# Side-chain requirements of a minibinder against a Schaalia DUF4913 protein

The target was a DUF4913 domain-containing protein from Schaalia. Its site was largely helical, with nonpolar side chains set among charged and polar ones.

Target sequence: MTDAKGGEEETENSLYYPNIDAFVEQYLAPMYDLPKTQNRVWCRQWWRHEGAVIRLHALWLSWEETRVHESPGTMASWILNIADPMMAVLFNPTSGPFIGCSEDRGHESERPHSDGRLPCDPPPTGLFDPRQ

Starting 94-residue minibinder: KKYTIDEALKRFPKIQKKLLKKAREKKGLEDLGFSKRTQKISLEAAEIIFSLLAENSDDENGKGLITEEQVEKYSKEFFLLPLQVILYRLKLKN

Here is the predicted structure of the unmutated complex.
């Protein structure tokens, strides 16, 4: 164990895809290019959606980790157990991050940023007061 | 130090909070932060990566364990990229 250690170029340049957009455009997009008859949603400007970016980032980094630990079936396992389930979350037309957008047009709407809660407006003053 | 997945997931939000404090000071943006929803998504993403790292660990490093360097590296990665998205959005509003 006397190999050169701490080479910043080796650490930073060990990635097959140098950044997330390269991974999404060159690997992921071709792999999930399905007929538009599927009930799914996607945004051409995916980078505007931080929830999507976080998930796509996890996909990219988990793919890179899987690639460097080669054993039979490892990439097939990544597809079945990580990529397909996560892309199903991203594509979900009722709960996913891209609701309101479309594959054919640019970013059409941005879902209001929720604080991990359903948005609530206050009710009219006094509506639910018992005797105040 | 080596970490189980659960230990790494406990450290993740602490590292995120520390990095956020530094980013607020450096950018002069006291309101800079991630929503609770975004924080939950980040923790989910971190769990995927930490689980894979633990699965791929060498026998010499202890099967099922994650190094401190890996915990810090990926905690930083999952902070920086979504922060860039938020900062870009703020830039567009101005």
């Amino acid at each position: 164990m006397t190999d050169a250690k701490g080479g910043e170029e080796e650490t930073e340049n060990s990635l097959y895809y140098p950044n997330i957009d390269a991974f999404v455009e060159q690997y992921l997009a071709p792999m999930y290019d399905l007929p538009k008859t599927q009930n799914r949603v996607w945004c051409r400007q995916w980078w505007r959606h931080e929830g999507a970016v976080i998930r796509l980032h996890a996909l990219w980094l988990s793919w890179e980790e899987t690639r460097v630990h080669e054993s039979p079936g490892t990439m097939a396992s990544w597809i079945l157990n990580i990529a397909d389930p996560m892309m199903a979350v991203l594509f979900n037309p009722t709960s996913g991050p891209f609701i309101g957008c479309s594959e054919d047009r640019g970013h059409e709407s941005e879902r209001p940023h929720s604080d991990g809660r359903l948005p609530c407006d206050p009710p009219p003053t006094g509506l639910f007061d018992p005797r105040q | 130090k080596k970490y189980t997945i659960d230990e790494a997931l406990k450290r993740f939000p602490k590292i995120q909070k520390k990095l956020l404090k530094k980013a607020r000071e450096k950018k002069g943006l006291e309101d800079l932060g991630f929503s609770k929803r975004t924080q939950k998504i980040s923790l989910e993403a971190a769990e995927i990566i930490f689980s894979l790292l633990a699965e791929n660990s060498d026998d010499e490093n202890g099967k099922g364990l994650i190094t401190e360097e890996q915990v810090e590296k990926y905690s930083k990665e999952f902070f920086l990229l979504p922060l860039q998205v938020i900062l870009y959005r703020l830039k567009l509003k101005n």

All structures, and all judgements of how a substitution affected binding, came from computation rather than measurement.

The binder initially engaged the site through two helices. On helix 2, I41 lay against target G51, I54 and R55, I48 against target I82 and M86, and I49 against target A58, L61 and S62. On helix 3, F78, L81, P82 and V85 covered the surface around target V53, I54 and H57. Below, residues belong to the binder unless assigned to the target.

## 1. R37K+E44A+P82E

R37K+E44A+P82E ranked far lower than the starting design. E44A removed a salt bridge to target R55, and P82E put a charge where proline had rested on target I54. The binder shifted, bringing K37 beside target L15 and E64. Either lost contact might have contributed.

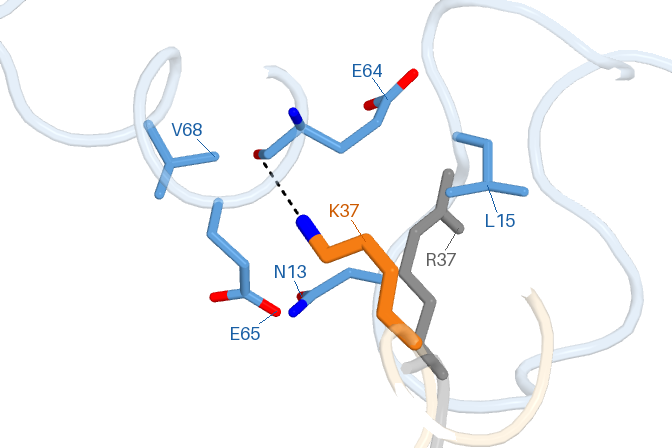
R37K near target L15, E64 and E65, with the old binder laid onto the new pose (old side chain gray, new orange, target residues blue). Throughout, dashed lines are the polar contacts of just the one model drawn; a bond that most other predictions lack is treated as absent in the text.

## 2. K36E+R37V

K36E+R37V was predicted to weaken binding. On helix 2, position 36 had no lasting target contact in either form, and valine lost only the arginine's marginal contact with target S95. These contacts did not explain the decline.

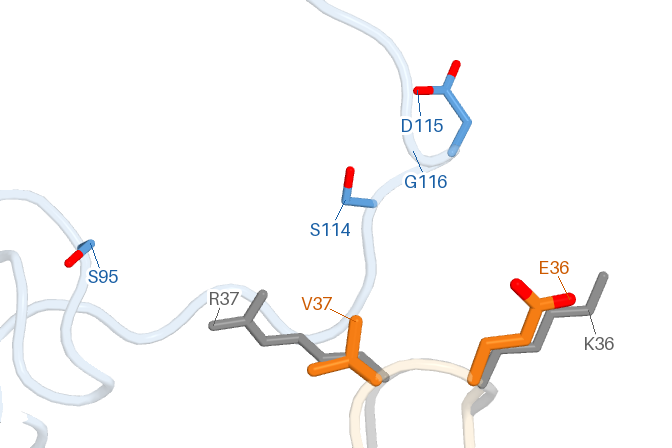
R37V and K36E with target S95, D115 and G116.

## 3. S35V+A45S+I49V

With S35V+A45S+I49V, predicted affinity decreased sharply. The shorter V49 kept target A58 and L61 but lost target S62, S45 placed a hydroxyl near nonpolar target I54, and loop position 35 stayed uninvolved. The bridge from E44 to target R55 also disappeared, suggesting that helix 2 sat less well despite new contacts elsewhere.

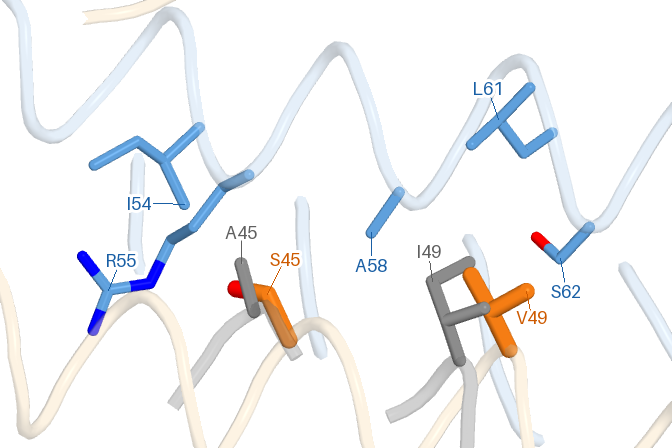
I49V and A45S with target I54, A58, L61 and S62.

## 4. S35T+R37K+E77I

The candidate S35T+R37K+E77I was far inferior by the score. No reliable pose emerged. S35 had made no steady contact, R37 had grazed target S95, and E77 had grazed target H57 and L61, so the old contacts offered little explanation.

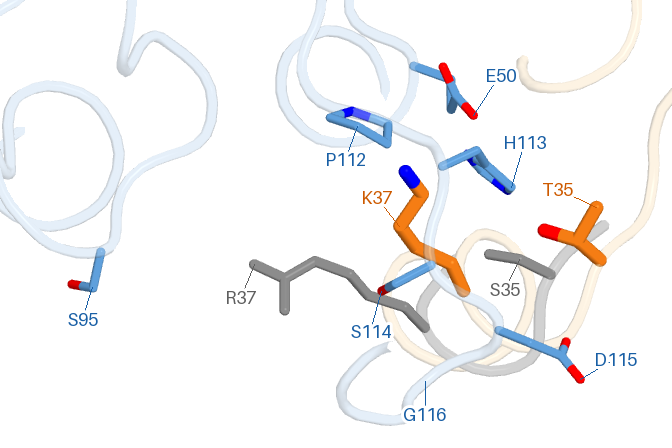
R37K and S35T, overlaid on the earlier pose, with target E50, S95 and D115.

## 5. A45G+I49L+N56K

A45G+I49L+N56K was predicted to impair binding severely, and the complex could not be modelled with confidence. N56 had hydrogen-bonded to target E65, and I49 had fitted against target L61. Disturbing either contact, or loosening helix 2 with glycine, could have been responsible.

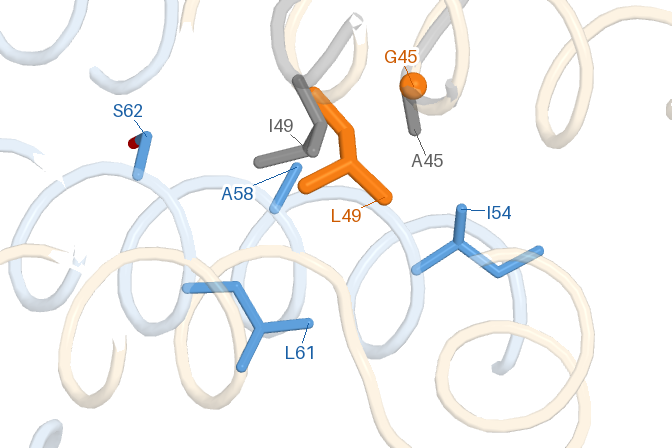
I49L and A45G, overlaid on the earlier pose, with target I54, A58, L61 and S62.

## 6. T38D+L53W

T38D+L53W ranked far lower, leaving the binder's placement uncertain. T38 had lain against target E50, which an aspartate might repel, while tryptophan may have been too bulky where L53 met target E65.

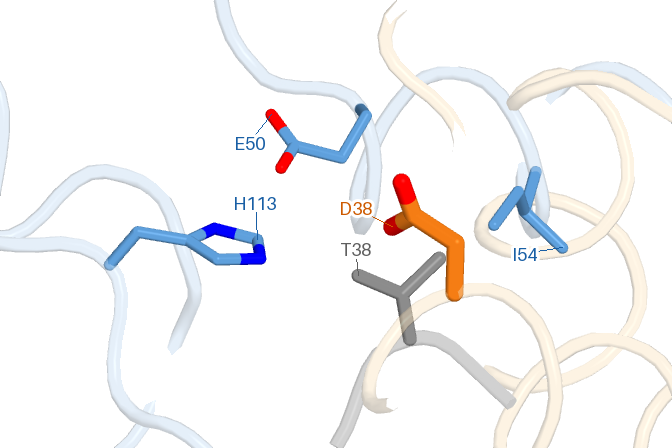
T38D, overlaid on the earlier pose, with target E50, I54 and H113.

## 7. I48F+R89N

Predicted affinity was essentially unchanged by I48F+R89N. F48 retained target I82 and exchanged target M86 for target A58 and S62. N89 gave up the salt bridge to target E50 but hydrogen-bonded to both backbone and side chain of target R48. The exchanges may have balanced out, and the starting design remained the running best.

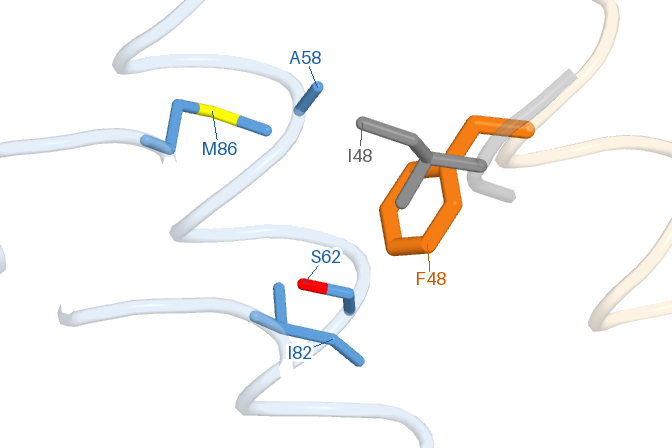
I48F with target A58, S62, I82 and M86.

## 8. R37W+E44F

R37W+E44F was predicted to weaken binding greatly and gave no dependable pose. R37 had only brushed target S95, but E44 had paired with target R55. Phenylalanine cannot form that salt bridge, although its effect was inseparable from the tryptophan's.

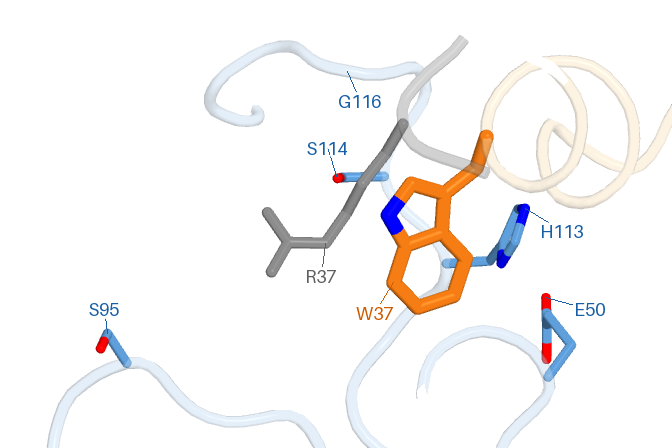
R37W, overlaid on the earlier pose, with target E50, S95 and H113.

## 9. I49F+P82F

For I49F+P82F, predicted affinity decreased steeply, and the binding geometry was unresolved. I49 had contacted target A58, L61 and S62, and P82 target I54. Adding a large ring to each helix may have crowded the interface.

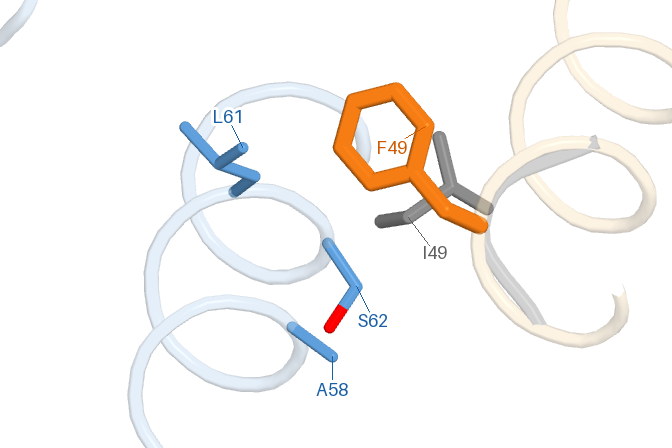
I49F, overlaid on the earlier pose, with target A58, L61 and S62.

## 10. E77Y+V85I+Y88F

E77Y+V85I+Y88F ranked far below the running best and could not be placed reliably. Along helix 3, V85 had sat against target E50 and V53, while E77 had skimmed target H57 and L61, and Y88 target W47. Added bulk at 77 or 85 was one possible cause.

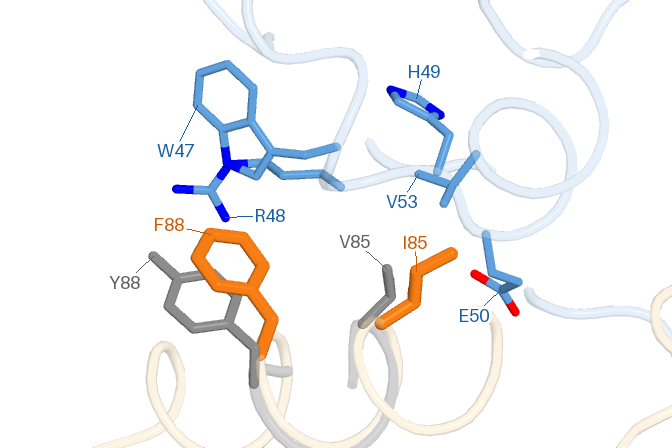
V85I and Y88F, overlaid on the earlier pose, with target W47, E50 and V53.

## 11. I49F+N56Y+L92E

I49F+N56Y+L92E was predicted to strengthen binding and became the running best. Y56 replaced the asparagine's hydrogen bond to target E65 with packing across target E65, T66 and H69, plus a backbone hydrogen bond with that histidine. E92 formed a salt bridge with target R48, which leucine had scarcely reached. Both broader packing and charge pairing plausibly helped. F49 rested on target L61 and S62, so the ring could be accommodated, casting suspicion on P82F or the pairing of rings in candidate 9.

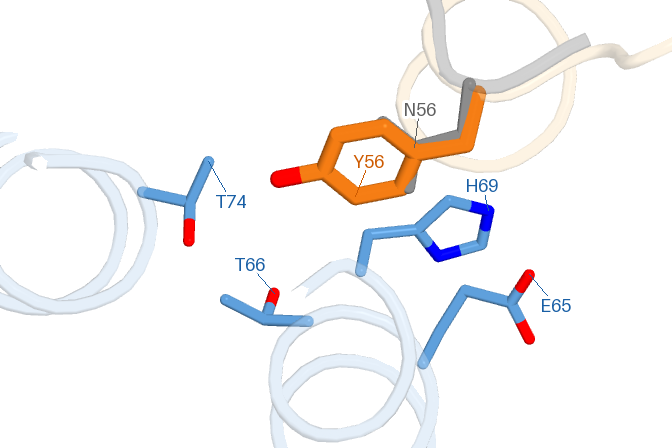
N56Y with target E65, T66, H69 and T74.

## 12. T38N+E77W

By the score, T38N+E77W was far inferior to the new running best. Its pose was uncertain. T38 had lightly touched target E50 and I54, and E77 target H57 and L61. As in candidates 4 and 10, a bulky, more hydrophobic residue may have been unsuitable at 77.

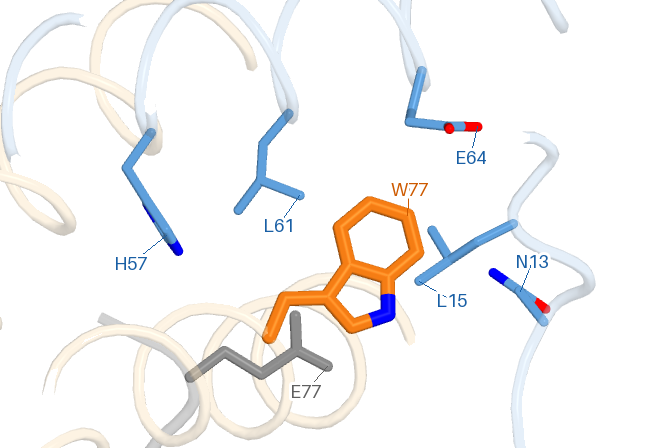
E77W with target L15, H57, L61 and E64.

## 13. I41T+E77S

I41T+E77S ranked higher, and both substitutions were carried forward. T41 kept target I54 and R55 while releasing target G51. S77 hydrogen-bonded to target H57, which glutamate had hardly engaged. F78 also regained target H57, lost in candidate 11, and Y88 settled against target W47. The small serine may have let helix 3 fit better, though neither substitution was tested alone.

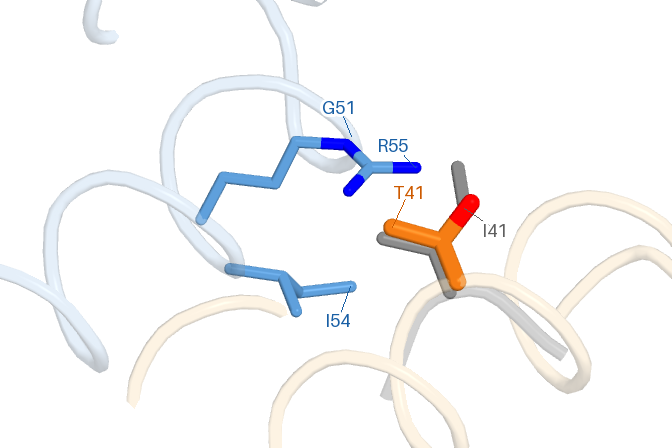
I41T with target G51, I54 and R55.

## 14. S42I+L52V+I66V

S42I+L52V+I66V ranked about level with the running best and was not retained. I42 still met target I54, V52 still met target S62 and E65, and loop position 66 stayed off the interface. E44 lost its bridge to target R55, suggesting that this pairing was not indispensable.

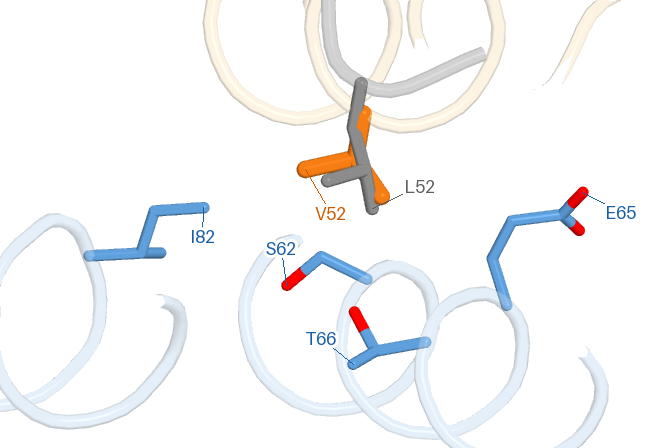
L52V with target S62, E65, T66 and I82.

## 15. K22E+I86V

K22E+I86V was predicted to leave binding much the same, so the running best stood. Position 22 on helix 1 did not engage the target, and either side chain at 86 merely brushed target E50. R89 lost a salt bridge to target E110, perhaps offset by R37 parting from the like-charged target R111.

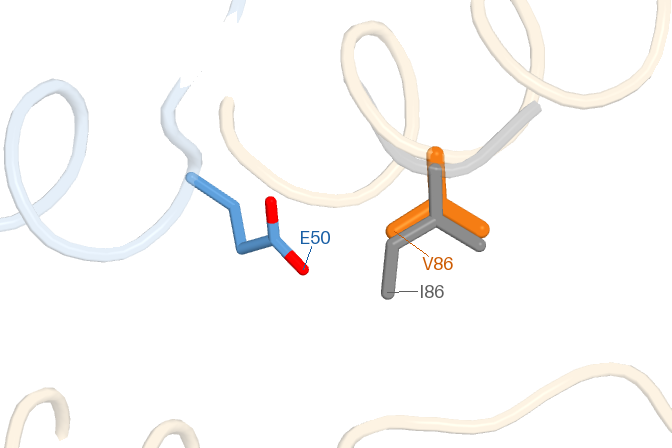
I86V with target E50.

## 16. L52V+L65V+I86V

L52V+L65V+I86V was comparable by the score and was not adopted. Valine preserved the contacts of position 52 with target S62 and E65, while positions 65 and 86 had little or no interface role. Shortening these side chains apparently cost little.

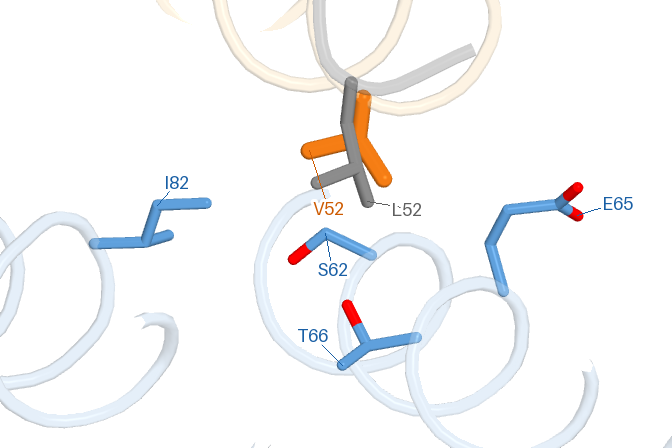
L52V beside target S62, E65, T66 and I82.

## 17. S57D+L81V

S57D+L81V was predicted to impair binding heavily. L81 had reached target I20, V53 and H57, whereas valine kept only a faint contact with the histidine, and the binder moved. Loop position 57 made no steady contact in either form, making lost reach at 81 the likelier cause.

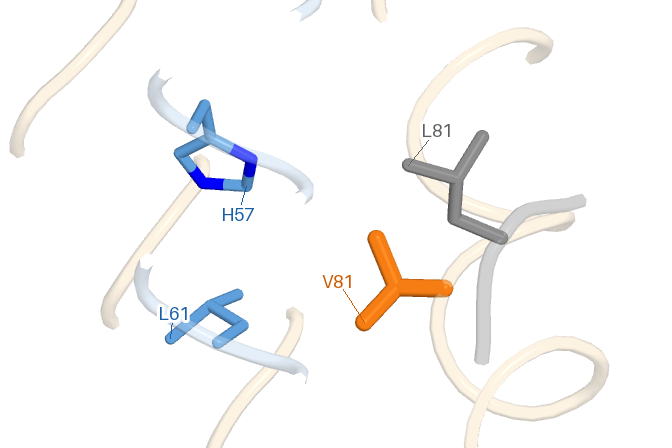
L81V with target H57 and L61, the old binder laid onto the new pose.

## 18. F12L+L52V+Q84A

F12L+L52V+Q84A ranked far lower and yielded no trustworthy pose. The contacts did not account for this: F12 and Q84 had not engaged the target, and L52V had been tolerated in candidates 14 and 16. The binder's own fold may have been disturbed.

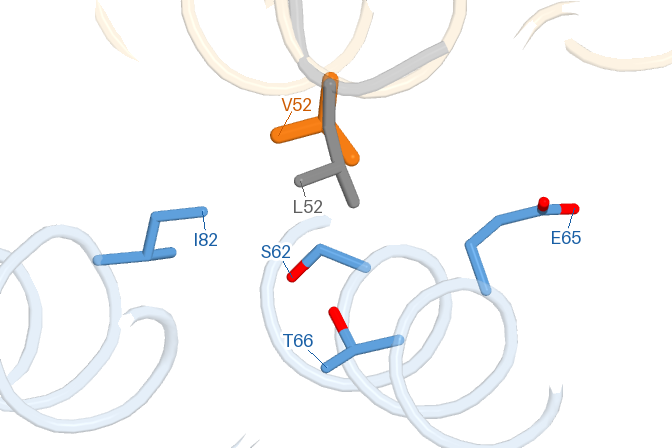
L52V, overlaid on the earlier pose, with target S62, E65 and I82.

## The final design and the preferences of the site

Candidate 13 was the overall best, carrying I41T+I49F+N56Y+E77S+L92E relative to the start, and its interface was predicted with confidence.

Final sequence: KKYTIDEALKRFPKIQKKLLKKAREKKGLEDLGFSKRTQKTSLEAAEIFFSLLAEYSDDENGKGLITEEQVEKYSKSFFLLPLQVILYRLKEKN

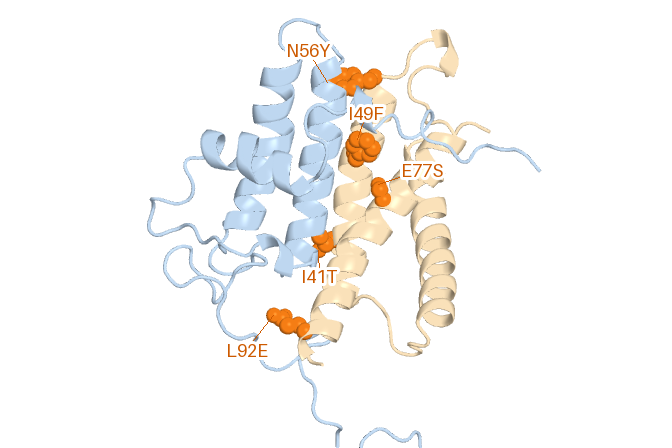
The final complex, with the target pale blue, the binder pale orange and side chains differing from the start as orange spheres.

The predictions favored a nonpolar core spread across two helices. This comprised I48 against target I82 and M86, F49 and leucine or valine at 52 around target S62, F78 on target H57 and A58, a leucine at 81 reaching target I20, and compact P82 and V85 over target I54 and V53.

Around that core, they favored matched polar groups: tyrosine at 56 along target E65, T66 and H69, small hydroxyl residues at 41 and 77 beside target R55 and H57 respectively, glutamates at 44 and 92 facing target R55 and R48, and a hydrogen-bond donor at 89 for the backbone of target R48.

They disfavored candidates with bulky hydrophobic residues at 77, a shortened side chain at 81, a large or charged residue at 82, or replacements of R37, T38, E44 or A45. Because substitutions always came in groups, each of these positional preferences remained an inference.